# An antibody Fv against a bacterial JAB domain

The starting design was an antibody Fv that sat across a patch of helix, strand and loop on a bacterial JAB domain-containing protein, with both chains contributing their CDRs. All structures and binding outcomes described here were computed predictions, and none was measured.

Target sequence: MKDLFDYYEGEQERCGLIIDGAIFETPNVHPDPKEGFEIDAADVVRYIDQIEGIWHTHPGASSVLSGADKAYMEMWPDVSHFIVGLEGITEYKVENGVVLDANHIPR

Starting design: VH: DVQLVESGGGLVQPGGSRKLSCSASGFTFSDNIMHWVRQAPEKGLEWVAYILKGGSSAYYADTVKGRFTISRDDPKNTLFLQMTSLRSEDTAMYYCVRRSNSFEVMGLDFWGQGTTLTVSS VL: DIVMTQATSSVPVTPGESVSISCRSSKSVANSNGNNYLYWFLQRPGQSPQLLIYRVSNRFSGVPDRFSGSGSGTAFTLTISRLEAEDVGVYYCMQSLDQPRTFGAGTKLELK

Co-folded model of the target and the binder:
Amino acid sequence: MKDLFDYYEGEQERCGLIIDGAIFETPNVHPDPKEGFEIDAADVVRYIDQIEGIWHTHPGASSVLSGADKAYMEMWPDVSHFIVGLEGITEYKVENGVVLDANHIPR
Amino acid sequence: DVQLVESGGGLVQPGGSRKLSCSASGFTFSDNIMHWVRQAPEKGLEWVAYILKGGSSAYYADTVKGRFTISRDDPKNTLFLQMTSLRSEDTAMYYCVRRSNSFEVMGLDFWGQGTTLTVSS
Amino acid sequence: DIVMTQATSSVPVTPGESVSISCRSSKSVANSNGNNYLYWFLQRPGQSPQLLIYRVSNRFSGVPDRFSGSGSGTAFTLTISRLEAEDVGVYYCMQSLDQPRTFGAGTKLELK
Repeated sequence: MKDLFDYYEGEQERCGLIIDGAIFETPNVHPDPKEGFEIDAADVVRYIDQIEGIWHTHPGASSVLSGADKAYMEMWPDVSHFIVGLEGITEYKVENGVVLDANHIPR
Repeated sequence: DVQLVESGGGLVQPGGSRKLSCSASGFTFSDNIMHWVRQAPEKGLEWVAYILKGGSSAYYADTVKGRFTISRDDPKNTLFLQMTSLRSEDTAMYYCVRRSNSFEVMGLDFWGQGTTLTVSS
Repeated sequence: DIVMTQATSSVPVTPGESVSISCRSSKSVANSNGNNYLYWFLQRPGQSPQLLIYRVSNRFSGVPDRFSGSGSGTAFTLTISRLEAEDVGVYYCMQSLDQPRTFGAGTKLELK
């Protein structure tokens, strides 16, 4: 997942999917892409049996999840969640309804 | 040992309602997407619904949408299927099915024994 | 919906022979990476289905090596070498590339 660093660019949050270990970028459909991200829920549902992870970037900020990020992860508990920040990439997982810090890849 | 035990089937009149239950044991139930799949006597297998971990979202086949509701009670290790407006074509064996939480597999890797629903006058 | 077709509904078999079961899909079941999301199940008489092969060719845990899967895109084959009497039952293919998940109608293997 170190290749996610290649997407850490620009002033807007970028986001996408991990399918078969490969990174796919998707449109950020959030109304305010500088302040948040959203992936079209229909795409997540369509590919639920292929998606290993959902990722997004925090332009100018750390890989620590926000309250909004935590709520999003709780909505899609069946995948790993990756946040790309200034210091590195943090992987989060949802277990028994609780969002947990699962791994960290420093820059 | 992994077990999925369905119950609640039986004979129901057309237009009636029925709630199926599935009791899970031998694995961490809350870590899996769960499905209902049905099999009519002379038909093959038909996917009915699935529910994400924690019950955050549920998805339905067009043939049951608006009439059936899948739900889960993770503290009790139980999956449910609430059925309403039942029709003769809903007559089938109903299976509680686990989706593998392995990204390598992601298949329907364990099936219960099933419970039979018969919708007949 | 992706329609899964198993053209042969029943095959009479004798223990020791090799048998192949075909499955075709109305659309490719490969994703953009070329991975095919095609699964095989066996339902023995009086039993519920059991997962046999996942993602075309991978045997699920406990499945004997006489079972093998092959194919890509829209055409797939399950092959049973040195068939045993316990292998009789109905074989189903399923795709999970797209929602809804869909099954073939099944191919029954039965002893002559």

Binder residues carry H: or L: for the heavy or light chain, and target residues have no prefix. Numbering is sequential along each chain.

The heavy chain laid CDR-H2 against V45, I48 and the stretch from M75 to D78, while CDR-H3 reached D49, Q50 and E52. On the light chain, CDR-L1 and CDR-L2 gathered around D20, and CDR-L3 met R46, D49 and Q50. Each step introduced mutations into the parent sequence, meaning the best design up to that point.

## The surroundings of D20 and the heavy-chain loops

In step 1, the model said that H:D31S/H:Y59H/L:Y37F greatly weakened the interface. L:Y37 had packed against Q50 and hydrogen-bonded to D20, a bond that phenylalanine lacks the hydroxyl to make. H:Y59 had rested on V45, and H:D31 had no persistent partner. The variant could not be placed reliably, so the missing hydroxyl was only one possible cause.

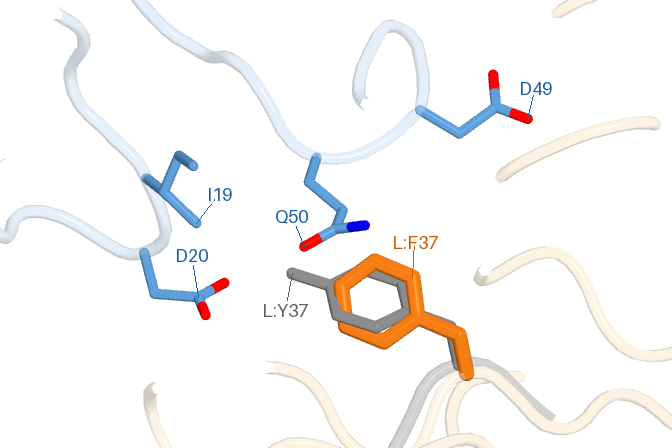
L:Y37F overlaid on the earlier pose near I19, D20, D49 and Q50, with the old side chain gray, the new one orange and target residues blue. Here and below, any dashes link polar atoms that lie close in one sampled model; a bond that most other predictions lack is treated as absent in the text.

Relative to the parent sequence, H:F103H/L:N33E/L:N35K in step 2 was predicted to strongly disfavor complex formation. Both asparagines had hydrogen-bonded to D20, L:N33 had also engaged F24 and the I19 backbone, and H:F103 had lain against E52. No dependable pose emerged. Glutamate beside D20 could have been repulsive, although its effect was not isolated.

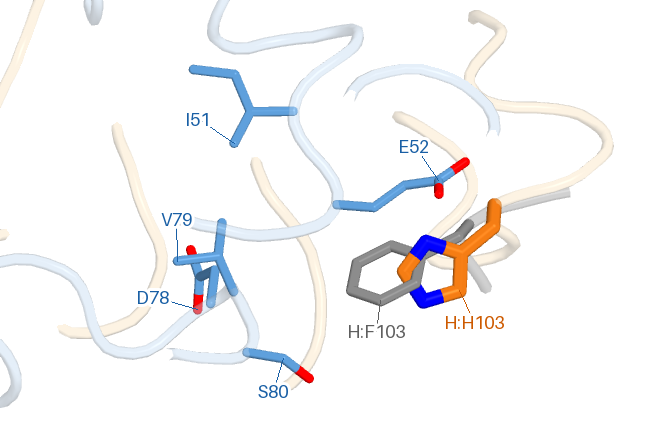
H:F103H with I51, E52, D78, V79 and S80.

Our calculations indicated that step 3, H:D31S/L:Y37L/L:S96A, heavily disfavored the complex. Leucine could not reproduce the hydrogen bond from L:Y37 to D20, and alanine removed a hydroxyl from a position touching D49. Either loss might have mattered, but the variant's placement was too uncertain to tell.

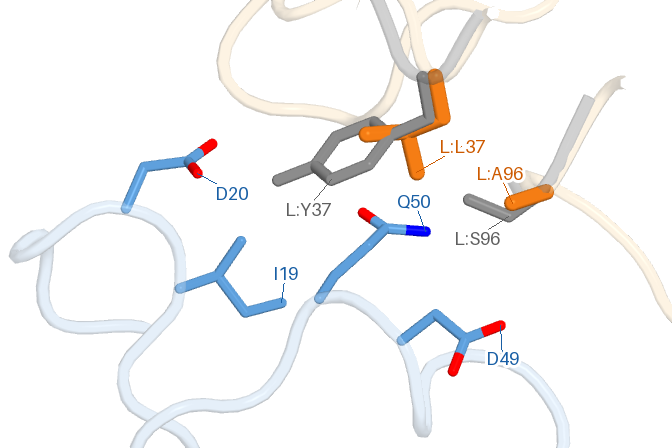
L:Y37L/L:S96A superimposed on the earlier pose, with I19, D20, D49 and Q50.

According to the model, L:R55S alone, in step 4, weakened the interface severely. This CDR-L2 arginine had formed a salt bridge with D20, and without it the Fv found no convincing position. Serine is short and neutral, so the starting interface probably depended on that positive charge near D20.

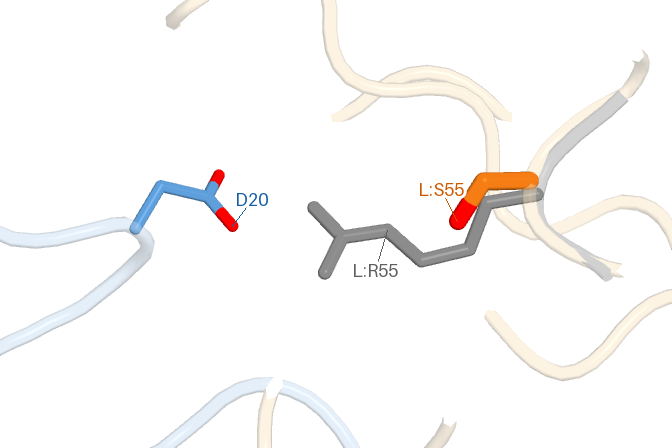
L:R55S and D20, with the variant laid onto the earlier pose.

In step 5, H:L52F/L:Y37F/L:S96K made predicted complex formation far less favorable than for the parent sequence. H:L52 had nestled among I48, W76 and D78, and L:S96 had touched D49. Both became bulkier while the hydroxyl facing D20 was again removed. Without a trustworthy pose, crowding could not be distinguished from lost hydrogen bonding.

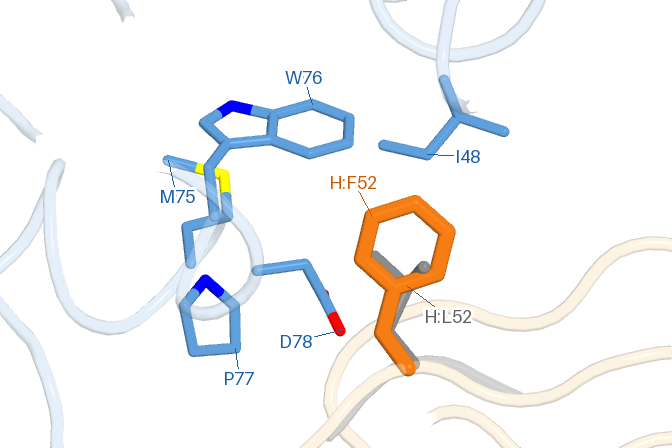
H:L52F overlaid on the earlier pose among I48, M75, W76, P77 and D78.

## The segment from V45 to Q50

Our calculations indicated that L:D98S, in step 6, strongly disfavored complex formation. The aspartate had lain against R46 on the target helix and formed a salt bridge with it. The variant had no well-defined pose, but loss of that charge pair was the simplest explanation.

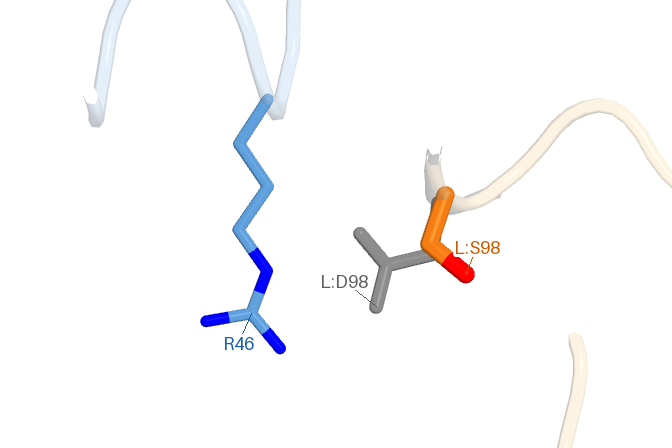
L:D98S beside R46, shown on the earlier pose.

For step 7, the model said that H:R99E greatly weakened the interface. The arginine had paired with D49 and donated a hydrogen bond to the I48 backbone. Glutamate could do neither and would presumably repel D49, consistent with the lack of a reliable docked arrangement.

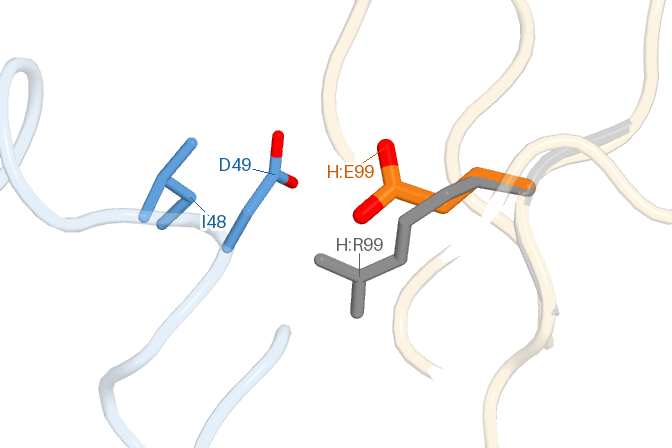
H:R99E superimposed on the earlier pose beside I48 and D49.

Compared with the parent sequence, H:Y50R in step 8 seemed to disfavor the modelled complex by a wide margin. The tyrosine had packed against I48. No clear pose was obtained for the variant, but a flexible, charged side chain was probably a poor substitute for a ring on this hydrophobic surface.

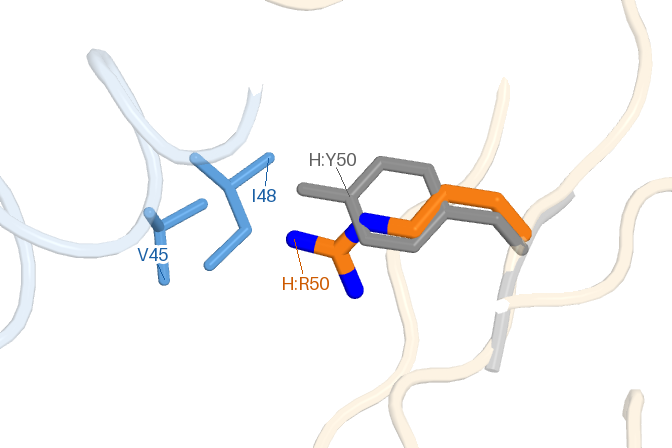
H:Y50R with V45 and I48, laid onto the earlier pose.

Our calculations indicated that step 9, L:L97T, also sharply disfavored binding. L:L97 had hydrogen-bonded to Q50 through its backbone, which threonine retains, so the contacts did not explain the result. A beta-branched residue might have altered the loop, but there was no secure pose in which to check.

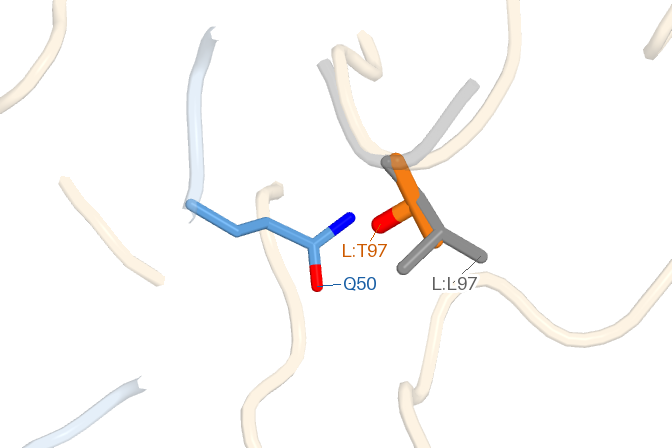
L:L97T near Q50, overlaid on the earlier pose.

In step 10, the model said that L:R101K strengthened the interface. Arginine and lysine each formed a salt bridge with D49, so the contacts gave no obvious reason for the gain. The smaller charged group may have fitted more easily at an aspartate shared with H:R99. This variant replaced the starting design as the parent sequence.

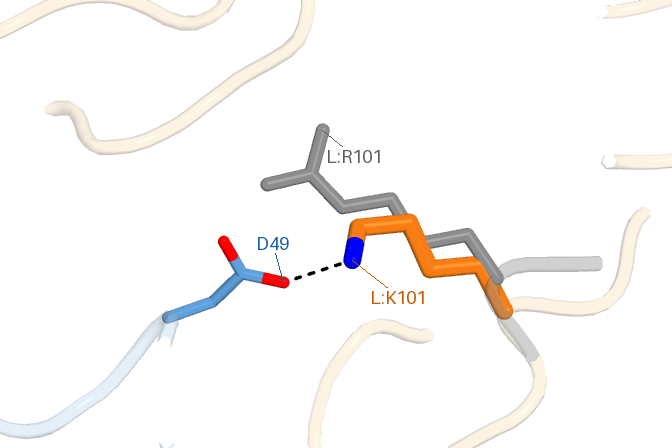
L:R101K beside D49.

## The flanks at E52, F24 and R46

Relative to that parent, H:Y50W/H:F103R/L:S32M in step 11 was predicted to favor complex formation, and all three mutations were carried forward. H:W50 gave up the hydrogen bond that tyrosine made to the V45 backbone in the parent, but covered both V45 and I48. H:R103 stayed against E52 and added a hydrogen bond to S80, despite approaching the positive K93. Where L:S32 had only grazed F24, methionine lay against I19, F24 and Y47. Broader hydrophobic coverage plausibly helped, though no single mutation could be credited.

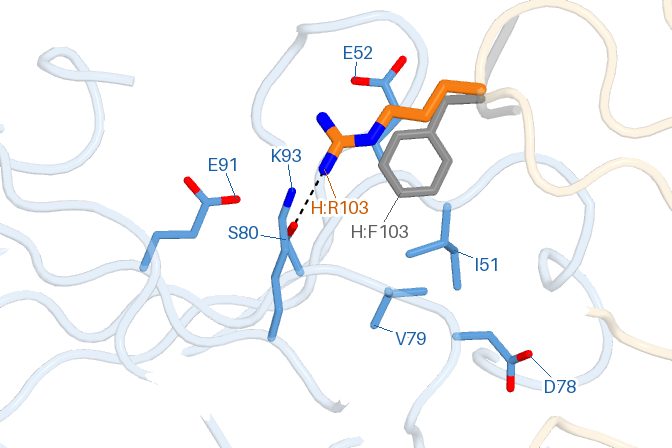
H:F103R with surrounding target residues, including E52, S80, E91 and K93.

Our calculations indicated that L:D98N, in step 12, disfavored complex formation. Asparagine resembles aspartate in shape, yet it lost the salt bridge and packing with R46 and found no lasting replacement, which pointed to charge as the useful property. Elsewhere, H:K53 lost its bond to the V94 backbone and L:M32 came away from I19.

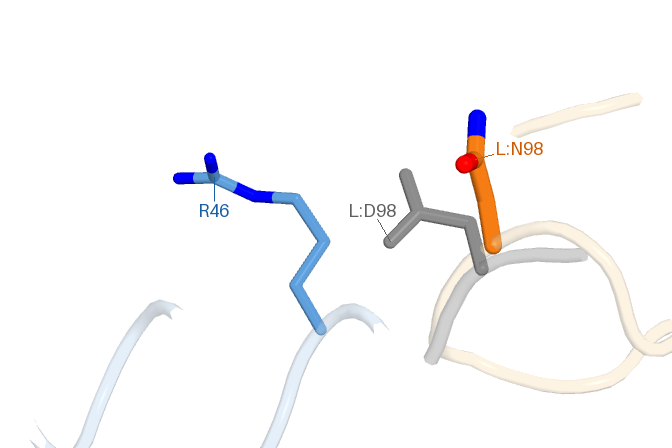
L:D98N beside R46.

The model said that L:D98R, in step 13, weakened the interface too. Arginine still touched R46, but put a like charge where the salt bridge had been, and repulsion was a likely cost. L:Q99 also lost contact with R46, while L:S96 gained contact with D49.

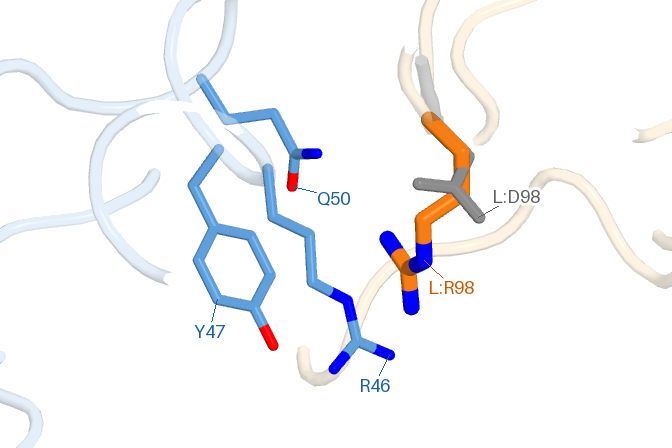
L:D98R with R46, Y47 and Q50.

## CDR-H3 and the neighboring loops

Against the parent sequence, H:M106K in step 14 appeared to disfavor the computed complex. Methionine had rested on D49 and Q50, whereas lysine hydrogen-bonded to the Q50 backbone and formed a salt bridge with E52. L:S96 gained contact with D49, but the L:R55 bridge to D20 and the H:K53 bond to V94 disappeared. The new polar contacts apparently did not repay those losses and the cost of desolvating lysine.

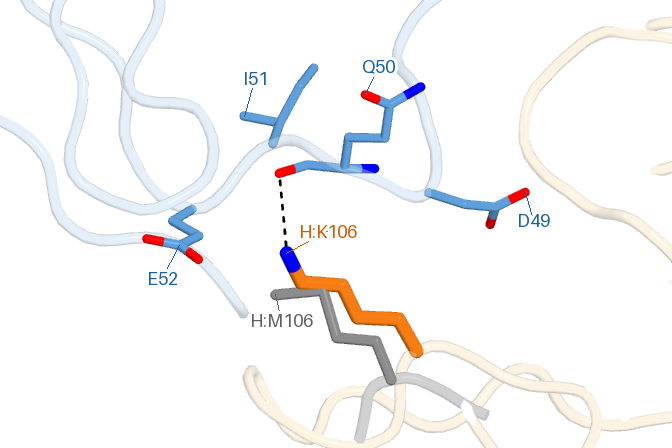
H:M106K with D49, Q50, I51 and E52.

Our calculations indicated that step 15, H:I33A/L:M32S/L:Y37N, strongly disfavored complex formation. Each mutation shortened a contacting side chain: H:I33 had met D78, L:M32 had covered I19, F24 and Y47, and L:Y37 had engaged D20 and Q50. The variant could not be positioned with confidence, perhaps because so much contact surface went at once.

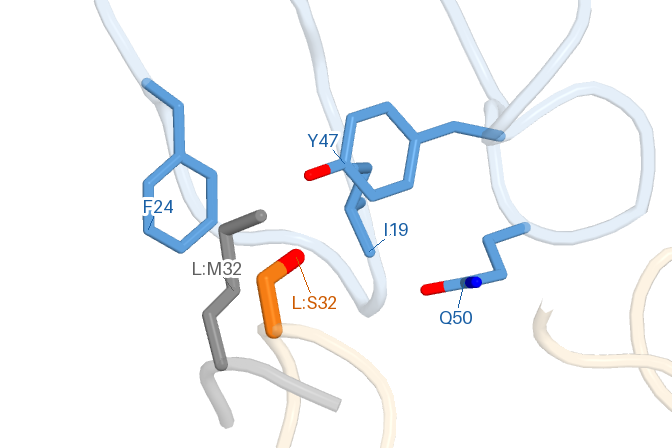
L:M32S overlaid on the earlier pose near I19, F24, Y47 and Q50.

In step 16, the model said that H:S30A left the interface about as strong as before, and the mutation was not kept. Serine had hydrogen-bonded to N96, which alanine merely brushed, while H:R103 picked up a bond to the E52 backbone. The N96 bond was therefore probably either minor or compensated.

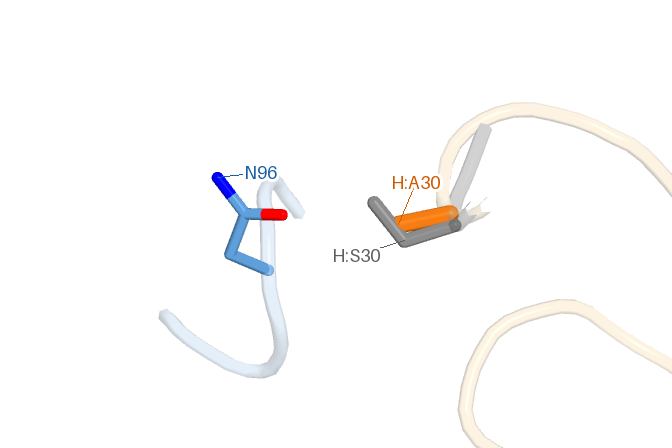
H:S30A beside N96.

Relative to the parent sequence, H:R99K in step 17 was predicted to disfavor binding. Lysine preserved the D49 salt bridge and the bond to the I48 backbone, and both it and L:S96 now packed against D49, so the local contacts did not explain the decline. Small shifts elsewhere may have mattered, since H:K53 lost its bond to V94 and L:D98 its packing against R46.

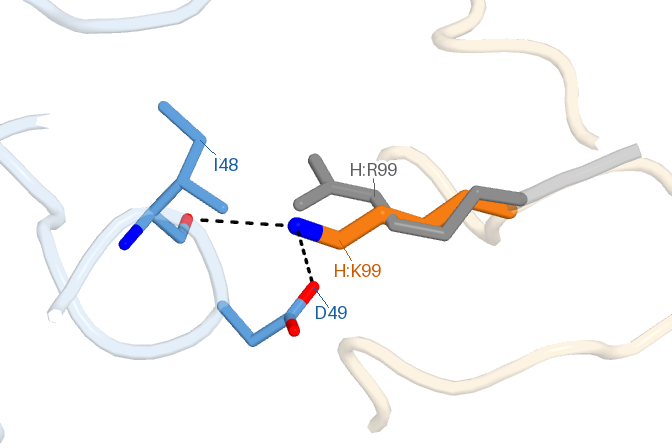
H:R99K with I48 and D49.

Our calculations indicated that H:K53F, in step 18, favored complex formation, and it was kept. The lysine had packed against P77 and D78, hydrogen-bonded to the P77 and V94 backbones, and bonded to D78 through its own backbone. Phenylalanine simply lay against W76 and P77. H:I33 shifted from D78 to I48, H:L52 left I48, and H:S30 lost its bond to N96. An aromatic ring suits tryptophan and proline surfaces, and that fit seemingly outweighed the lost hydrogen bonds.

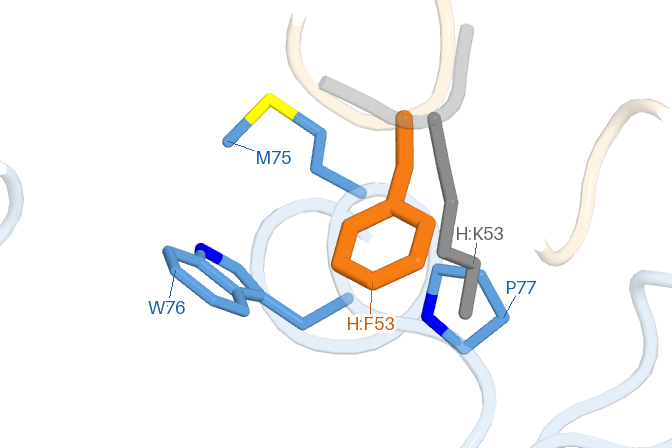
H:K53F near M75, W76 and P77, with the old binder laid onto the new pose.

## The interface as a whole

The best design carried H:Y50W/H:K53F/H:F103R/L:S32M/L:R101K. Its predicted binding was far better than that of the starting design, and its interface was modelled with confidence.

Final design: VH: DVQLVESGGGLVQPGGSRKLSCSASGFTFSDNIMHWVRQAPEKGLEWVAWILFGGSSAYYADTVKGRFTISRDDPKNTLFLQMTSLRSEDTAMYYCVRRSNSREVMGLDFWGQGTTLTVSS VL: DIVMTQATSSVPVTPGESVSISCRSSKSVANMNGNNYLYWFLQRPGQSPQLLIYRVSNRFSGVPDRFSGSGSGTAFTLTISRLEAEDVGVYYCMQSLDQPKTFGAGTKLELK

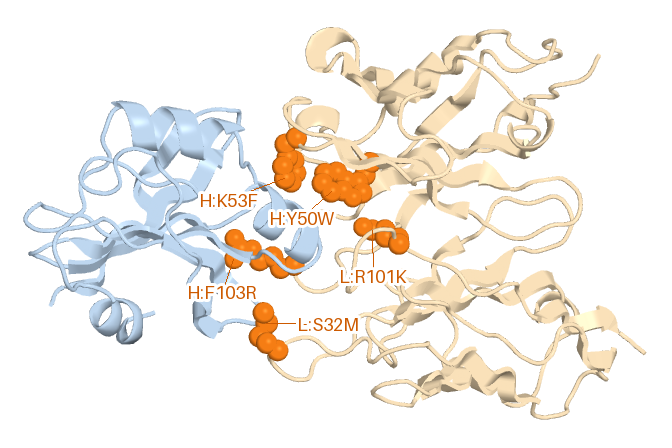
The final complex, with the target pale blue, the binder pale orange and side chains that differ from the start as orange spheres.

The predictions favored a polar center flanked by hydrophobic packing. D49 was best served by arginine at H:99 and lysine at L:101, so the preferred cation depended on the position, and methionine at H:106 covered D49 and Q50. D20 took hydrogen bonds from L:N31, L:N33, L:N35 and L:Y37. Every variant that replaced L:Y37 fared far worse, although each carried other mutations too.

On the flanks, the predictions favored an aromatic ring at H:50 against V45 and I48, and phenylalanine at H:53 against W76 and P77. Methionine at L:32, over I19, F24 and Y47, and arginine at H:103, near E52 and S80, were supported only as a set with H:W50. The predictions also favored keeping L:R55, L:L97 and L:D98, though all were tested in earlier parents and none made a steady contact in the final model.

The changes to avoid, on these predictions, were an acid facing D49, a neutral or positive replacement for the aspartate near R46, a charged residue in place of the packing side chain at H:50 or H:106, and the removal of polar partners around D20.